# Designing a minibinder against a Rickettsiales PIN domain protein

The target is a PIN domain-containing protein from Rickettsiales, or possibly one domain of it.

Target sequence: MMEDNKNIILDASALIALLGDEKGCEVVEDLLPYAIMSSVNIAEVARFLVSASAMEIDKIQEVIDHLVPSTVPFDNKYAYITANMLSQTKALGLSLGDRACLALAIITGYPVYTADKIWEKLEIENLKVHLIR

Starting binder, 71 residues: MSKYSPEEKAEIIAALEKAAKKREKQGDPLGRQANITLNIVRILEKRGGSDEILDARFDEELELLDKLDNQ

Computed backbone of the complex, before any changes:
């Protein structure tokens, strides 16, 4: 980490906790101006809103675009970095979206925030994981 | 310029909060939906969401309140 900045990575569970007013949502709200999210995790949050709200997809996109300042597209290079996370995460049952989030944290060097306590069990070099609750 | 006055917004929010809290305690998914909508509006207002986006969310709040009153 060569820059002194406040950027952080959010997984889908953290943003969903904010949207749902769950325990720890205040932590996420304070971090939101600095948030970077994988487009895979954005898809998970959008799916949550499809099921949990009356909004049509265009309106969901407008909401998420206003909340999350930076979204990283899931391109082919990123896909292979994500696949390479499998051996370190397989025993924990983490999803593709979880591995994409972790890969983004590795690529950027930024700390990742999650609501999922199982992430505390991750033993990945140079990865900083924080629970929001 | 919002099409809702501050008084209209306050009335809708208060009514929806009351109805949603009751229904969510009973496990009614409309109660949860209403709470999520209320929370989105609160967050967007704090972060400077446009009047157009906020009005669309208040339109949804009104719709949810109507559903909660009628089942």
């Amino acid at each position: 980490m060569m820059e002194d900045n406040k950027n952080i990575i959010l997984d889908a569970s953290a943003l969903i906790a904010l949207l749902g007013d769950e325990k720890g949502c205040e932590v996420v709200e304070d971090l939101l101006p600095y948030a970077i999210m994988s487009s895979v995790n954005i898809a998970e949050v959008a799916r949550f809103l499809v099921s949990a709200s009356a909004m049509e997809i265009d309106k969901i996109q407008e909401v998420i675009d206003h909340l999350v300042p930076s979204t990283v597209p899931f391109d082919n290079k990123y896909a292979y970095i994500t696949a390479n996370m499998l051996s370190q995460t397989k025993a924990l049952g983490l999803s593709l979206g979880d591995r994409a989030c972790l890969a983004l944290a590795i690529i950027t060097g930024y700390p990742v925030y999650t609501a999922d306590k199982i992430w505390e069990k991750l033993e990945i070099e140079n990865l900083k994981v924080h629970l929001i609750r | 310029m919002s099409k809702y006055s501050p008084e209209e917004k306050a009335e809708i929010i208060a009514a929806l909060e009351k109805a949603a809290k009751k229904r969510e305690k009973q496990g009614d998914p409309l109660g949860r939906q209403a709470n999520i909508t209320l929370n989105i509006v609160r967050i967007l207002e704090k972060r400077g969401g446009s009047d157009e986006i906020l009005d669309a969310r208040f339109d949804e709040e009104l719709e949810l309140l109507d559903k909660l009153d009628n089942q």

The target site is mostly helical, with nonpolar residues such as Leu18, Leu19, Met55 and Val63 alongside polar ones such as Glu29, Ser53 and His66. The binder faces it with helices 2 and 3.

All structures and binding outcomes here are computed predictions, not measurements. Each variant is made from, and compared with, the best design so far, called the parent. Mutations are always in the binder.

## 1. R32K

Arg32, in helix 2, forms a salt bridge with target Glu22. What happens to binding when the binder carries R32K?

Prediction: Binding probably stays level. Lys32 finds no stable partner, which suggests the bridge contributes little. The parent is kept.

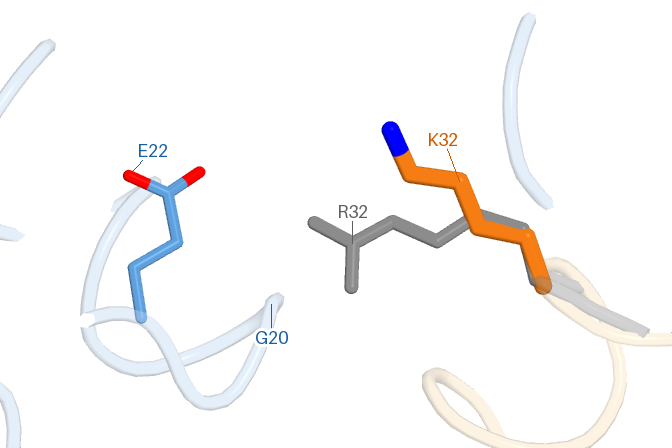
R32K near target Gly20 and Glu22, with the old side chain in gray, the new one in orange and target residues in blue. Only one of the repeated predictions is pictured each time, with dashes for its possible hydrogen bonds; the text counts only contacts that most of the models share.

## 2. N39D+I43V+L44I

In helix 2, Asn39 hydrogen-bonds to the backbone of target Leu18 and Leu19, Ile43 rests against target Leu18 and Leu67, and Leu44 meets target His66. Is predicted binding lower or higher after N39D+I43V+L44I?

Prediction: Lower, so the parent stays. The binder cannot be placed reliably. Aspartate lacks asparagine's hydrogen-bond donor and valine fills less space than isoleucine, so either could contribute.

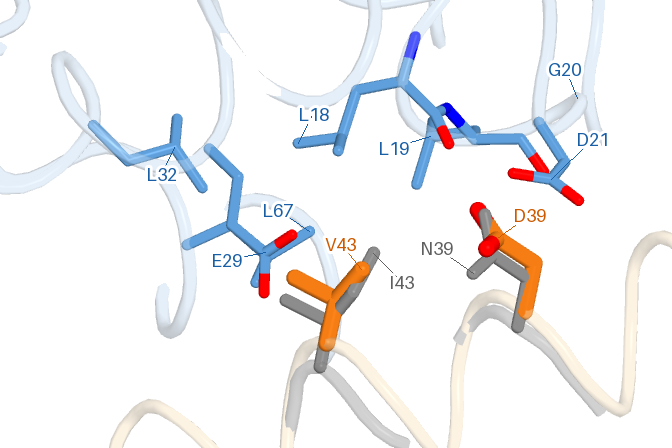
N39D and I43V with target residues including Leu18, Leu19 and Leu67.

## 3. Q33R+G49D

Gln33, in helix 2, lies against target Ser53, while the loop residue Gly49 has no lasting target contact. How does Q33R+G49D alter the way the binder recognises the target?

Prediction: Recognition worsens, and the pair is dropped. No dependable bound arrangement emerges, so contacts cannot explain the loss.

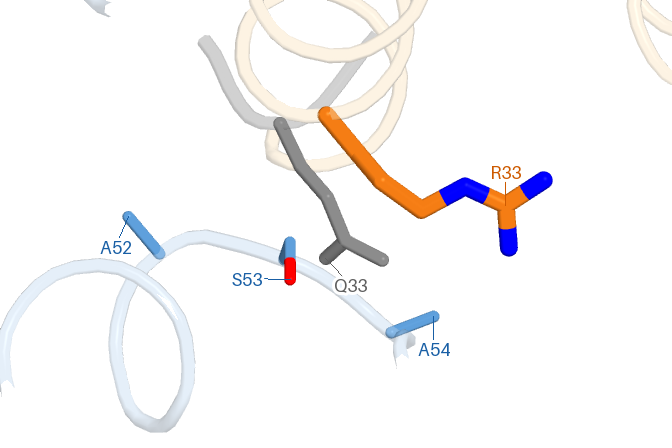
Q33R beside target Ala52, Ser53 and Ala54.

## 4. I43F+E60D

Ile43 sits against target Leu18 and Leu67, and Glu60, in helix 3, grazes target Ser53, Ala54 and Met55. Is I43F+E60D favourable or unfavourable for modelled binding?

Prediction: Unfavourable, and the parent stands. The binder's placement is uncertain. A rigid ring may not fit at position 43, though its effect cannot be separated from that of E60D.

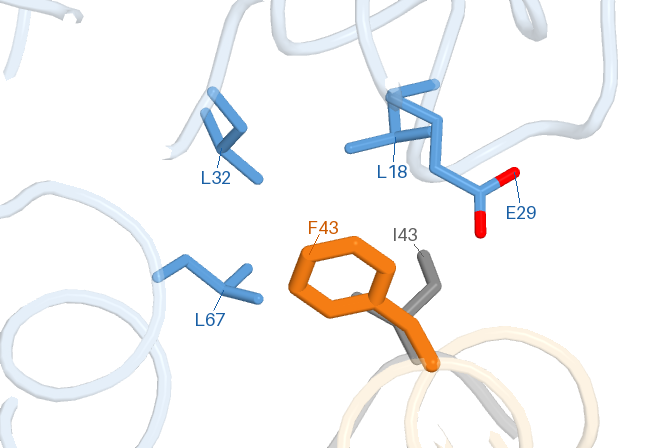
I43F among target Leu18, Glu29, Leu32 and Leu67.

## 5. L44I

Leu44 leans on target His66. What happens to binding with L44I alone?

Prediction: Binding probably stays level, and Leu44 is retained. Ile44 meets the same histidine, so either nonpolar shape seems acceptable. This points toward N39D or I43V as the trouble in variant 2.

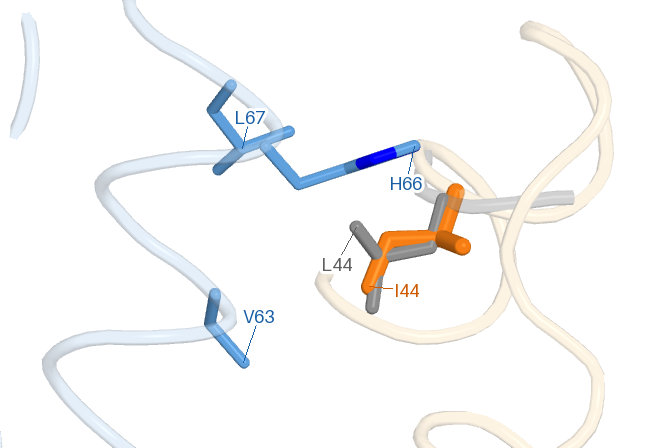
L44I facing target Val63, His66 and Leu67.

## 6. R42E+L44N

Arg42, in helix 2, forms a salt bridge with target Glu29, and Leu44 contacts target His66. Is predicted binding lower or higher after R42E+L44N?

Prediction: Much lower, and both mutations are discarded. There is no reliable model of the complex. Glu42 might repel target Glu29, while Asn44 would offer the histidine less nonpolar surface.

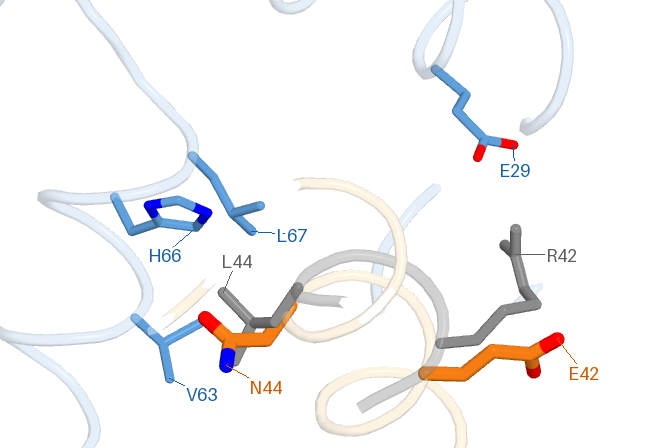
R42E and L44N with target Glu29, Val63, His66 and Leu67.

## 7. R32E+R57I

Arg32 pairs with target Glu22, and Arg57, in helix 3, lies against target Met55. How does R32E+R57I alter recognition?

Prediction: Recognition improves, and this variant becomes the parent. Glu32 has no steady partner and Ile57 only brushes Met55, while binder Leu44 gains contact with target Leu67. Removing a charge beside the methionine may help, but neither mutation is tested alone.

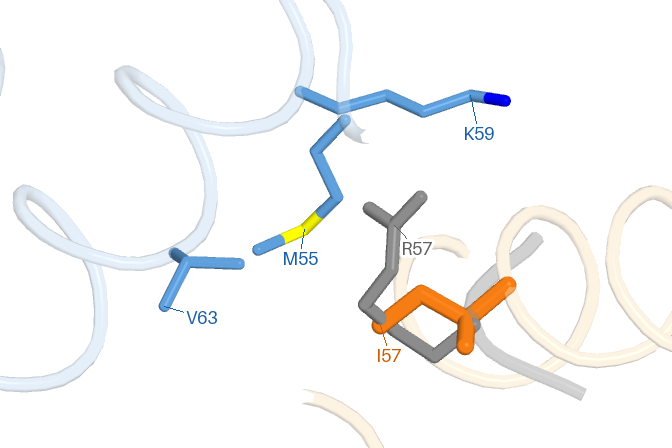
R57I near target Met55, Lys59 and Val63.

## 8. K46R+E60I

In this parent, Lys46 of helix 2 only just reaches target Glu29, and Glu60 skims target Ala54 and Lys59. Is K46R+E60I favourable or unfavourable for modelled binding?

Prediction: Favourable, and both are carried forward. Arg46 forms a salt bridge with Glu29 as binder Arg42 loses its own, and Ile60 settles against target Ala54 and Met55. Binder Leu64 also meets Ala54, Arg47 shifts its hydrogen bonding from target Leu67 to His66, and Leu44 leaves Leu67. Arginine's reach and better nonpolar cover of the target loop are both plausible causes.

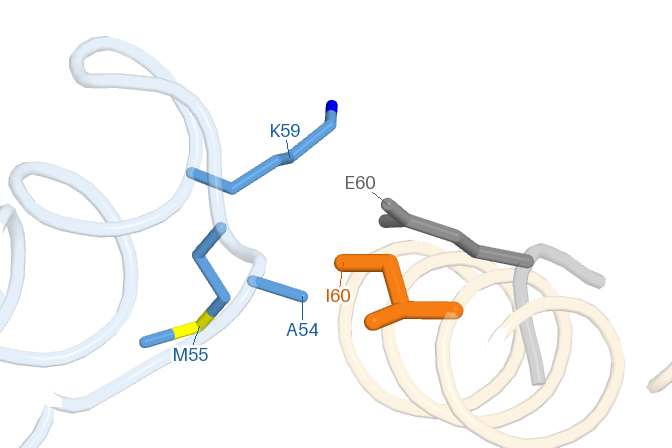
E60I beside target Ala54, Met55 and Lys59.

## 9. Q33G+R47S

Gln33 contacts target Ser53. Arg47, in helix 2, rests on target Leu32 and makes a backbone hydrogen bond to target His66. What happens to binding when the binder carries Q33G+R47S?

Prediction: Binding probably deteriorates, so the parent is kept. Gly33 hardly reaches the target, and binder Asn39 loses contact with target Asp21. Ser47 keeps the backbone bond and adds hydrogen bonding to His66, but gives up Leu32. Both smaller residues likely sacrifice useful packing.

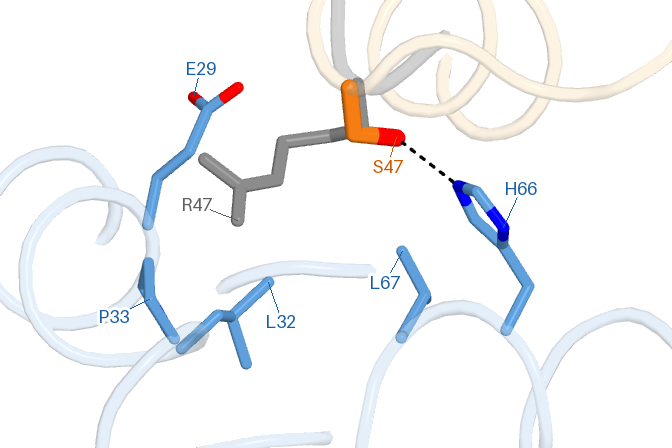
R47S with target residues including Leu32, His66 and Leu67.

## 10. I36E+R46M

Ile36, in helix 2, presses against target Phe48, and Arg46 bridges to target Glu29. Is predicted binding lower or higher after I36E+R46M?

Prediction: Far lower, and neither is kept. Glu36 lies against target Phe48, Ala52 and Ser53, and Met46 touches Glu29 without pairing charges. Binder Ile43 and Arg47 gain contact with target Leu67, but partly burying a carboxylate, losing the salt bridge, or both probably cost more.

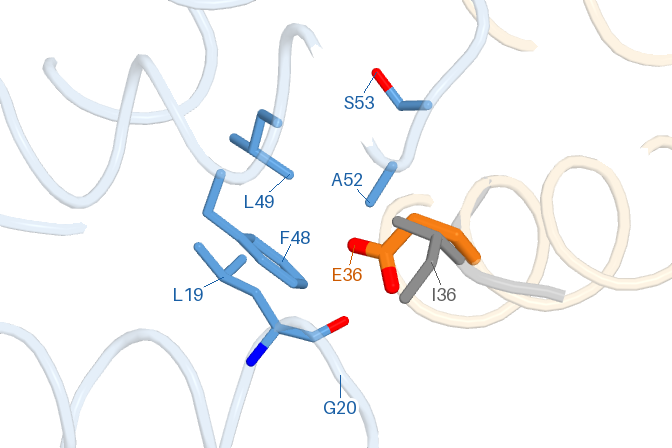
I36E among target residues including Phe48, Ala52 and Ser53.

## 11. Q33H+R47I

Gln33 meets target Ser53, and Arg47 engages target Leu32 and His66. How does Q33H+R47I alter recognition?

Prediction: Recognition is essentially unchanged, and the parent remains. His33 hydrogen-bonds to the backbone of target Ser51 and contacts Ala52 and Ser53, while Ile47 rests on target Leu67. These gains may offset the loss of arginine's interactions and of binder Ile60's contact with target Ala54.

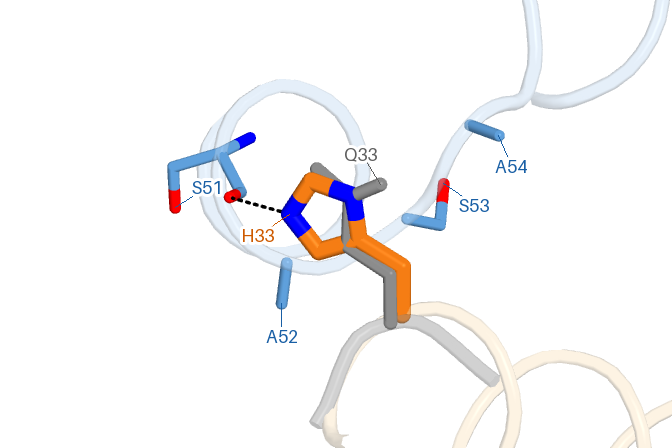
Q33H beside target Ser51, Ala52, Ser53 and Ala54.

## 12. E32D+I40K

In helix 2, Glu32 grazes target Ala52 and Ile40 sits against target Val63. Is E32D+I40K favourable or unfavourable for modelled binding?

Prediction: Strongly unfavourable, and the pair is rejected. No trustworthy placement results. Lys40 is the likelier cause, since it would bring a charge into nonpolar surroundings, but it is not tested alone.

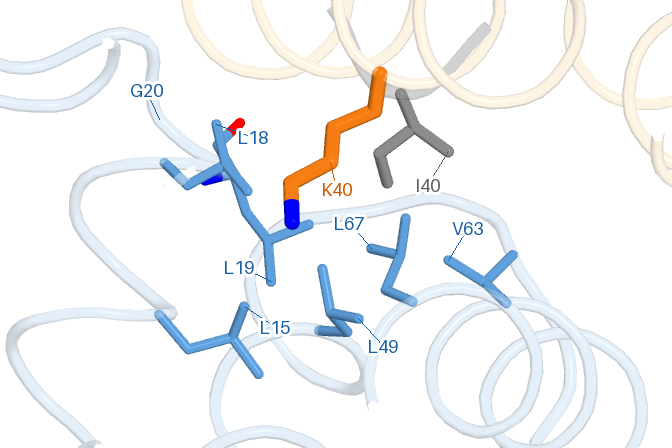
I40K laid onto the parent's pose, with target residues including Leu19, Val63 and Leu67.

## 13. I53L

Ile53, in helix 3, contacts target Glu62 and Val63. What happens to binding when the binder carries I53L?

Prediction: Binding probably improves, giving a new parent. Leu53 touches the same residues, so the contacts do not explain the gain. Leucine may fit more comfortably or better support the helix.

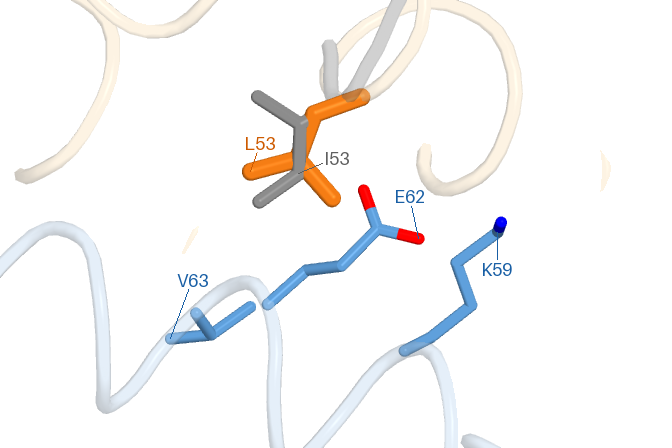
I53L facing target Lys59, Glu62 and Val63.

## 14. A56G+E61M+D66E

In helix 3, Ala56 rests on target Lys59, while Glu61 and Asp66 have no stable target contacts. Is predicted binding lower or higher after A56G+E61M+D66E?

Prediction: Higher, and all three join the parent. Gly56 only brushes Lys59, and Met61 and Glu66 find no steady partners. Binder Leu53 gains target His66 and Ile57 gains Lys59, while Ile40 loses target Met55. Helix 3 may settle differently, but no single mutation can be credited.

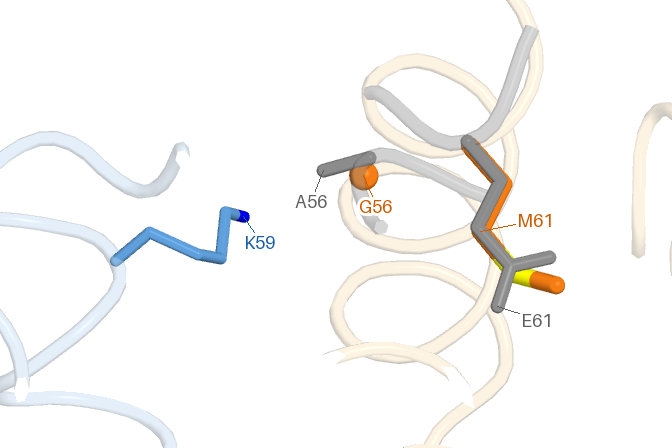
A56G and E61M with target Lys59.

## 15. N35H+D69E

Neither Asn35, in helix 2, nor Asp69, in helix 3, touches the target consistently. How does N35H+D69E alter recognition?

Prediction: Recognition is about the same, and the parent is retained. His35 skims target Gly20 and Asp21, and Glu69 stays unengaged, suggesting both positions are peripheral.

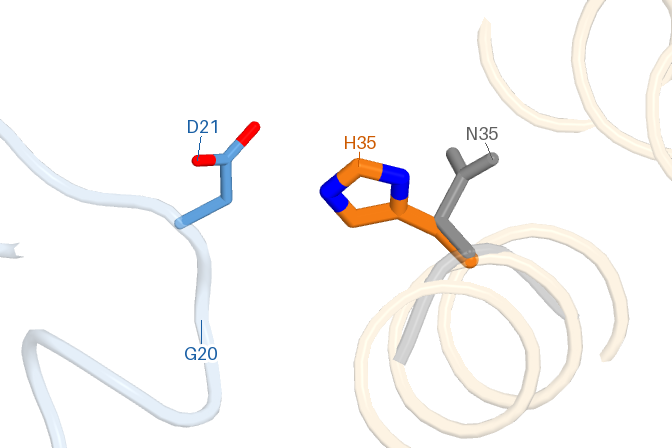
N35H near target Gly20 and Asp21.

## 16. L53F

Leu53 now lies against target Glu62 and His66. Is L53F favourable or unfavourable for modelled binding?

Prediction: Unfavourable, so leucine stays. Phe53 spreads across target Lys59, Glu62, Val63 and His66, but binder Arg47 loses its backbone hydrogen bond to His66. The bulky ring may disturb the neighbouring fit despite touching more of the target.

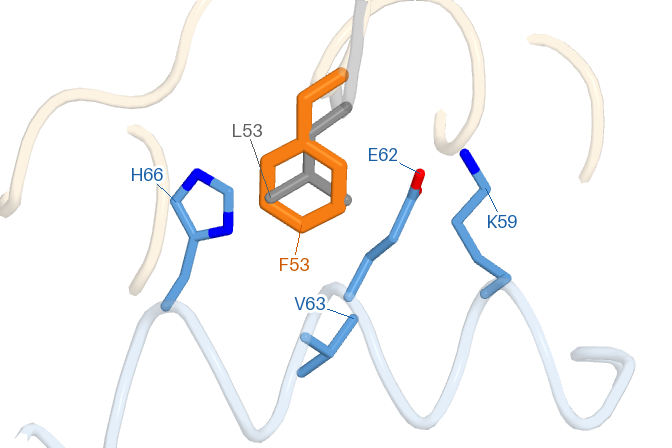
L53F with target Lys59, Glu62, Val63 and His66.

## 17. N35H

Asn35 has no steady partner on the target. What happens to binding with N35H alone?

Prediction: Binding probably stays level, and the mutation is not adopted. As in variant 15, His35 grazes target Gly20 and Asp21, apparently too lightly to matter.

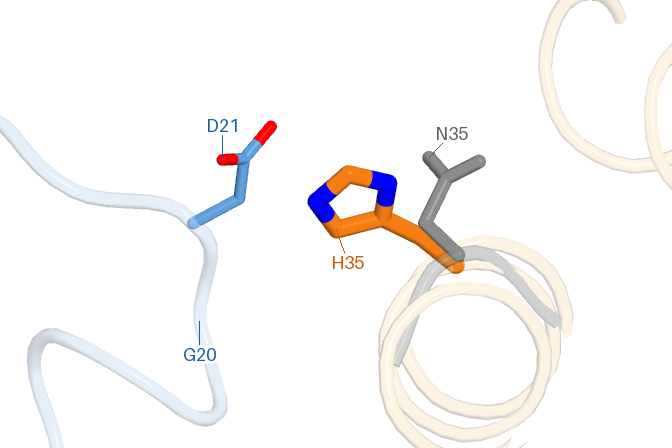
N35H beside target Gly20 and Asp21.

## 18. E52Q

Glu52, in helix 3, makes marginal contact with target Lys59. Is predicted binding lower or higher after E52Q?

Prediction: Neither; it is essentially the same, and the parent stays. Gln52 has no lasting contact, so attraction to Lys59 likely contributes little here.

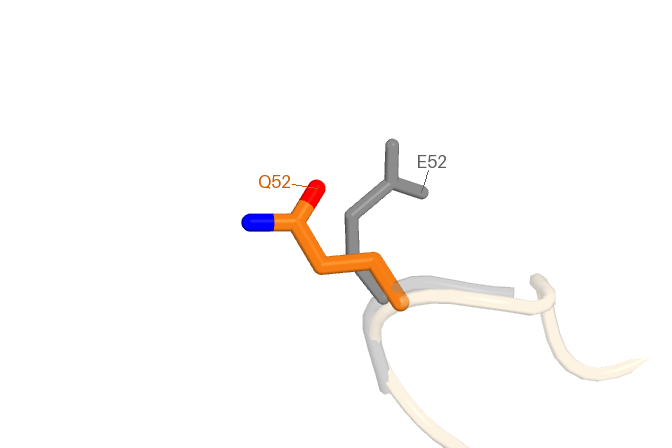
E52Q, with no target residue close enough to be drawn.

## 19. T37Q+I57Y

Thr37, in helix 2, lightly touches target Ser53 and Ala54, and Ile57 rests on target Met55 and Lys59. How does T37Q+I57Y alter recognition?

Prediction: Recognition worsens sharply, and the parent is kept. Both new residues contact Met55, and Tyr57 also reaches target Val63. Binder Ile36 gains target Ser53, but Ile40 loses target Leu19 and Ile60 loses Ala54 and Met55. The larger side chains may crowd out better packing.

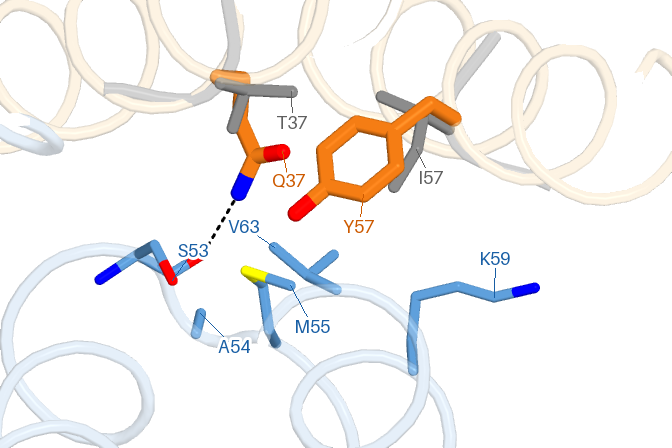
T37Q and I57Y with target residues including Ala54, Met55 and Val63.

## The final design

The best design is variant 14, predicted to bind far better than the start, with a confidently modelled interface. It carries R32E+K46R+I53L+A56G+R57I+E60I+E61M+D66E.

Final sequence: MSKYSPEEKAEIIAALEKAAKKREKQGDPLGEQANITLNIVRILERRGGSDELLDGIFDIMLELLEKLDNQ

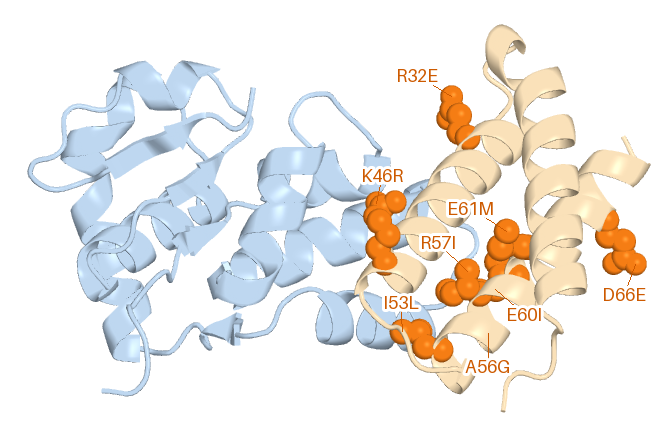
The final complex, with the target in pale blue, the binder in pale orange and side chains that differ from the start as orange spheres.

## What this target wants from a binder

The predictions favour an aliphatic face on helix 2: Ile36 on target Ala52, Ile40 on target Leu19 and Val63, Ile43 on target Leu18 and Leu67, and leucine or isoleucine at 44 on target His66. Polar anchors accompany it, with Asn39 bonding to the backbone of target Leu18 and Leu19, Arg46 pairing with target Glu29, and Arg47 making a backbone hydrogen bond to target His66.

On helix 3, they favour medium-sized nonpolar side chains: Leu53 against target Glu62 and His66, and Ile57, Ile60 and Leu64 around target Ala54 and Met55. Of the adopted mutations, only I53L is tested alone.

The predictions argue against charge at binder positions 36 and 40, acidic residues at 39 and 42, aromatic rings at 43, 53 and 57, and shrinking 33 and 47 together. Apart from L53F, these warnings rest on combined mutations. Positions 32, 35 and 52 look more tolerant. Overall, the models favour a close nonpolar fit flanked by matched polar groups, without extra bulk that displaces neighbouring contacts.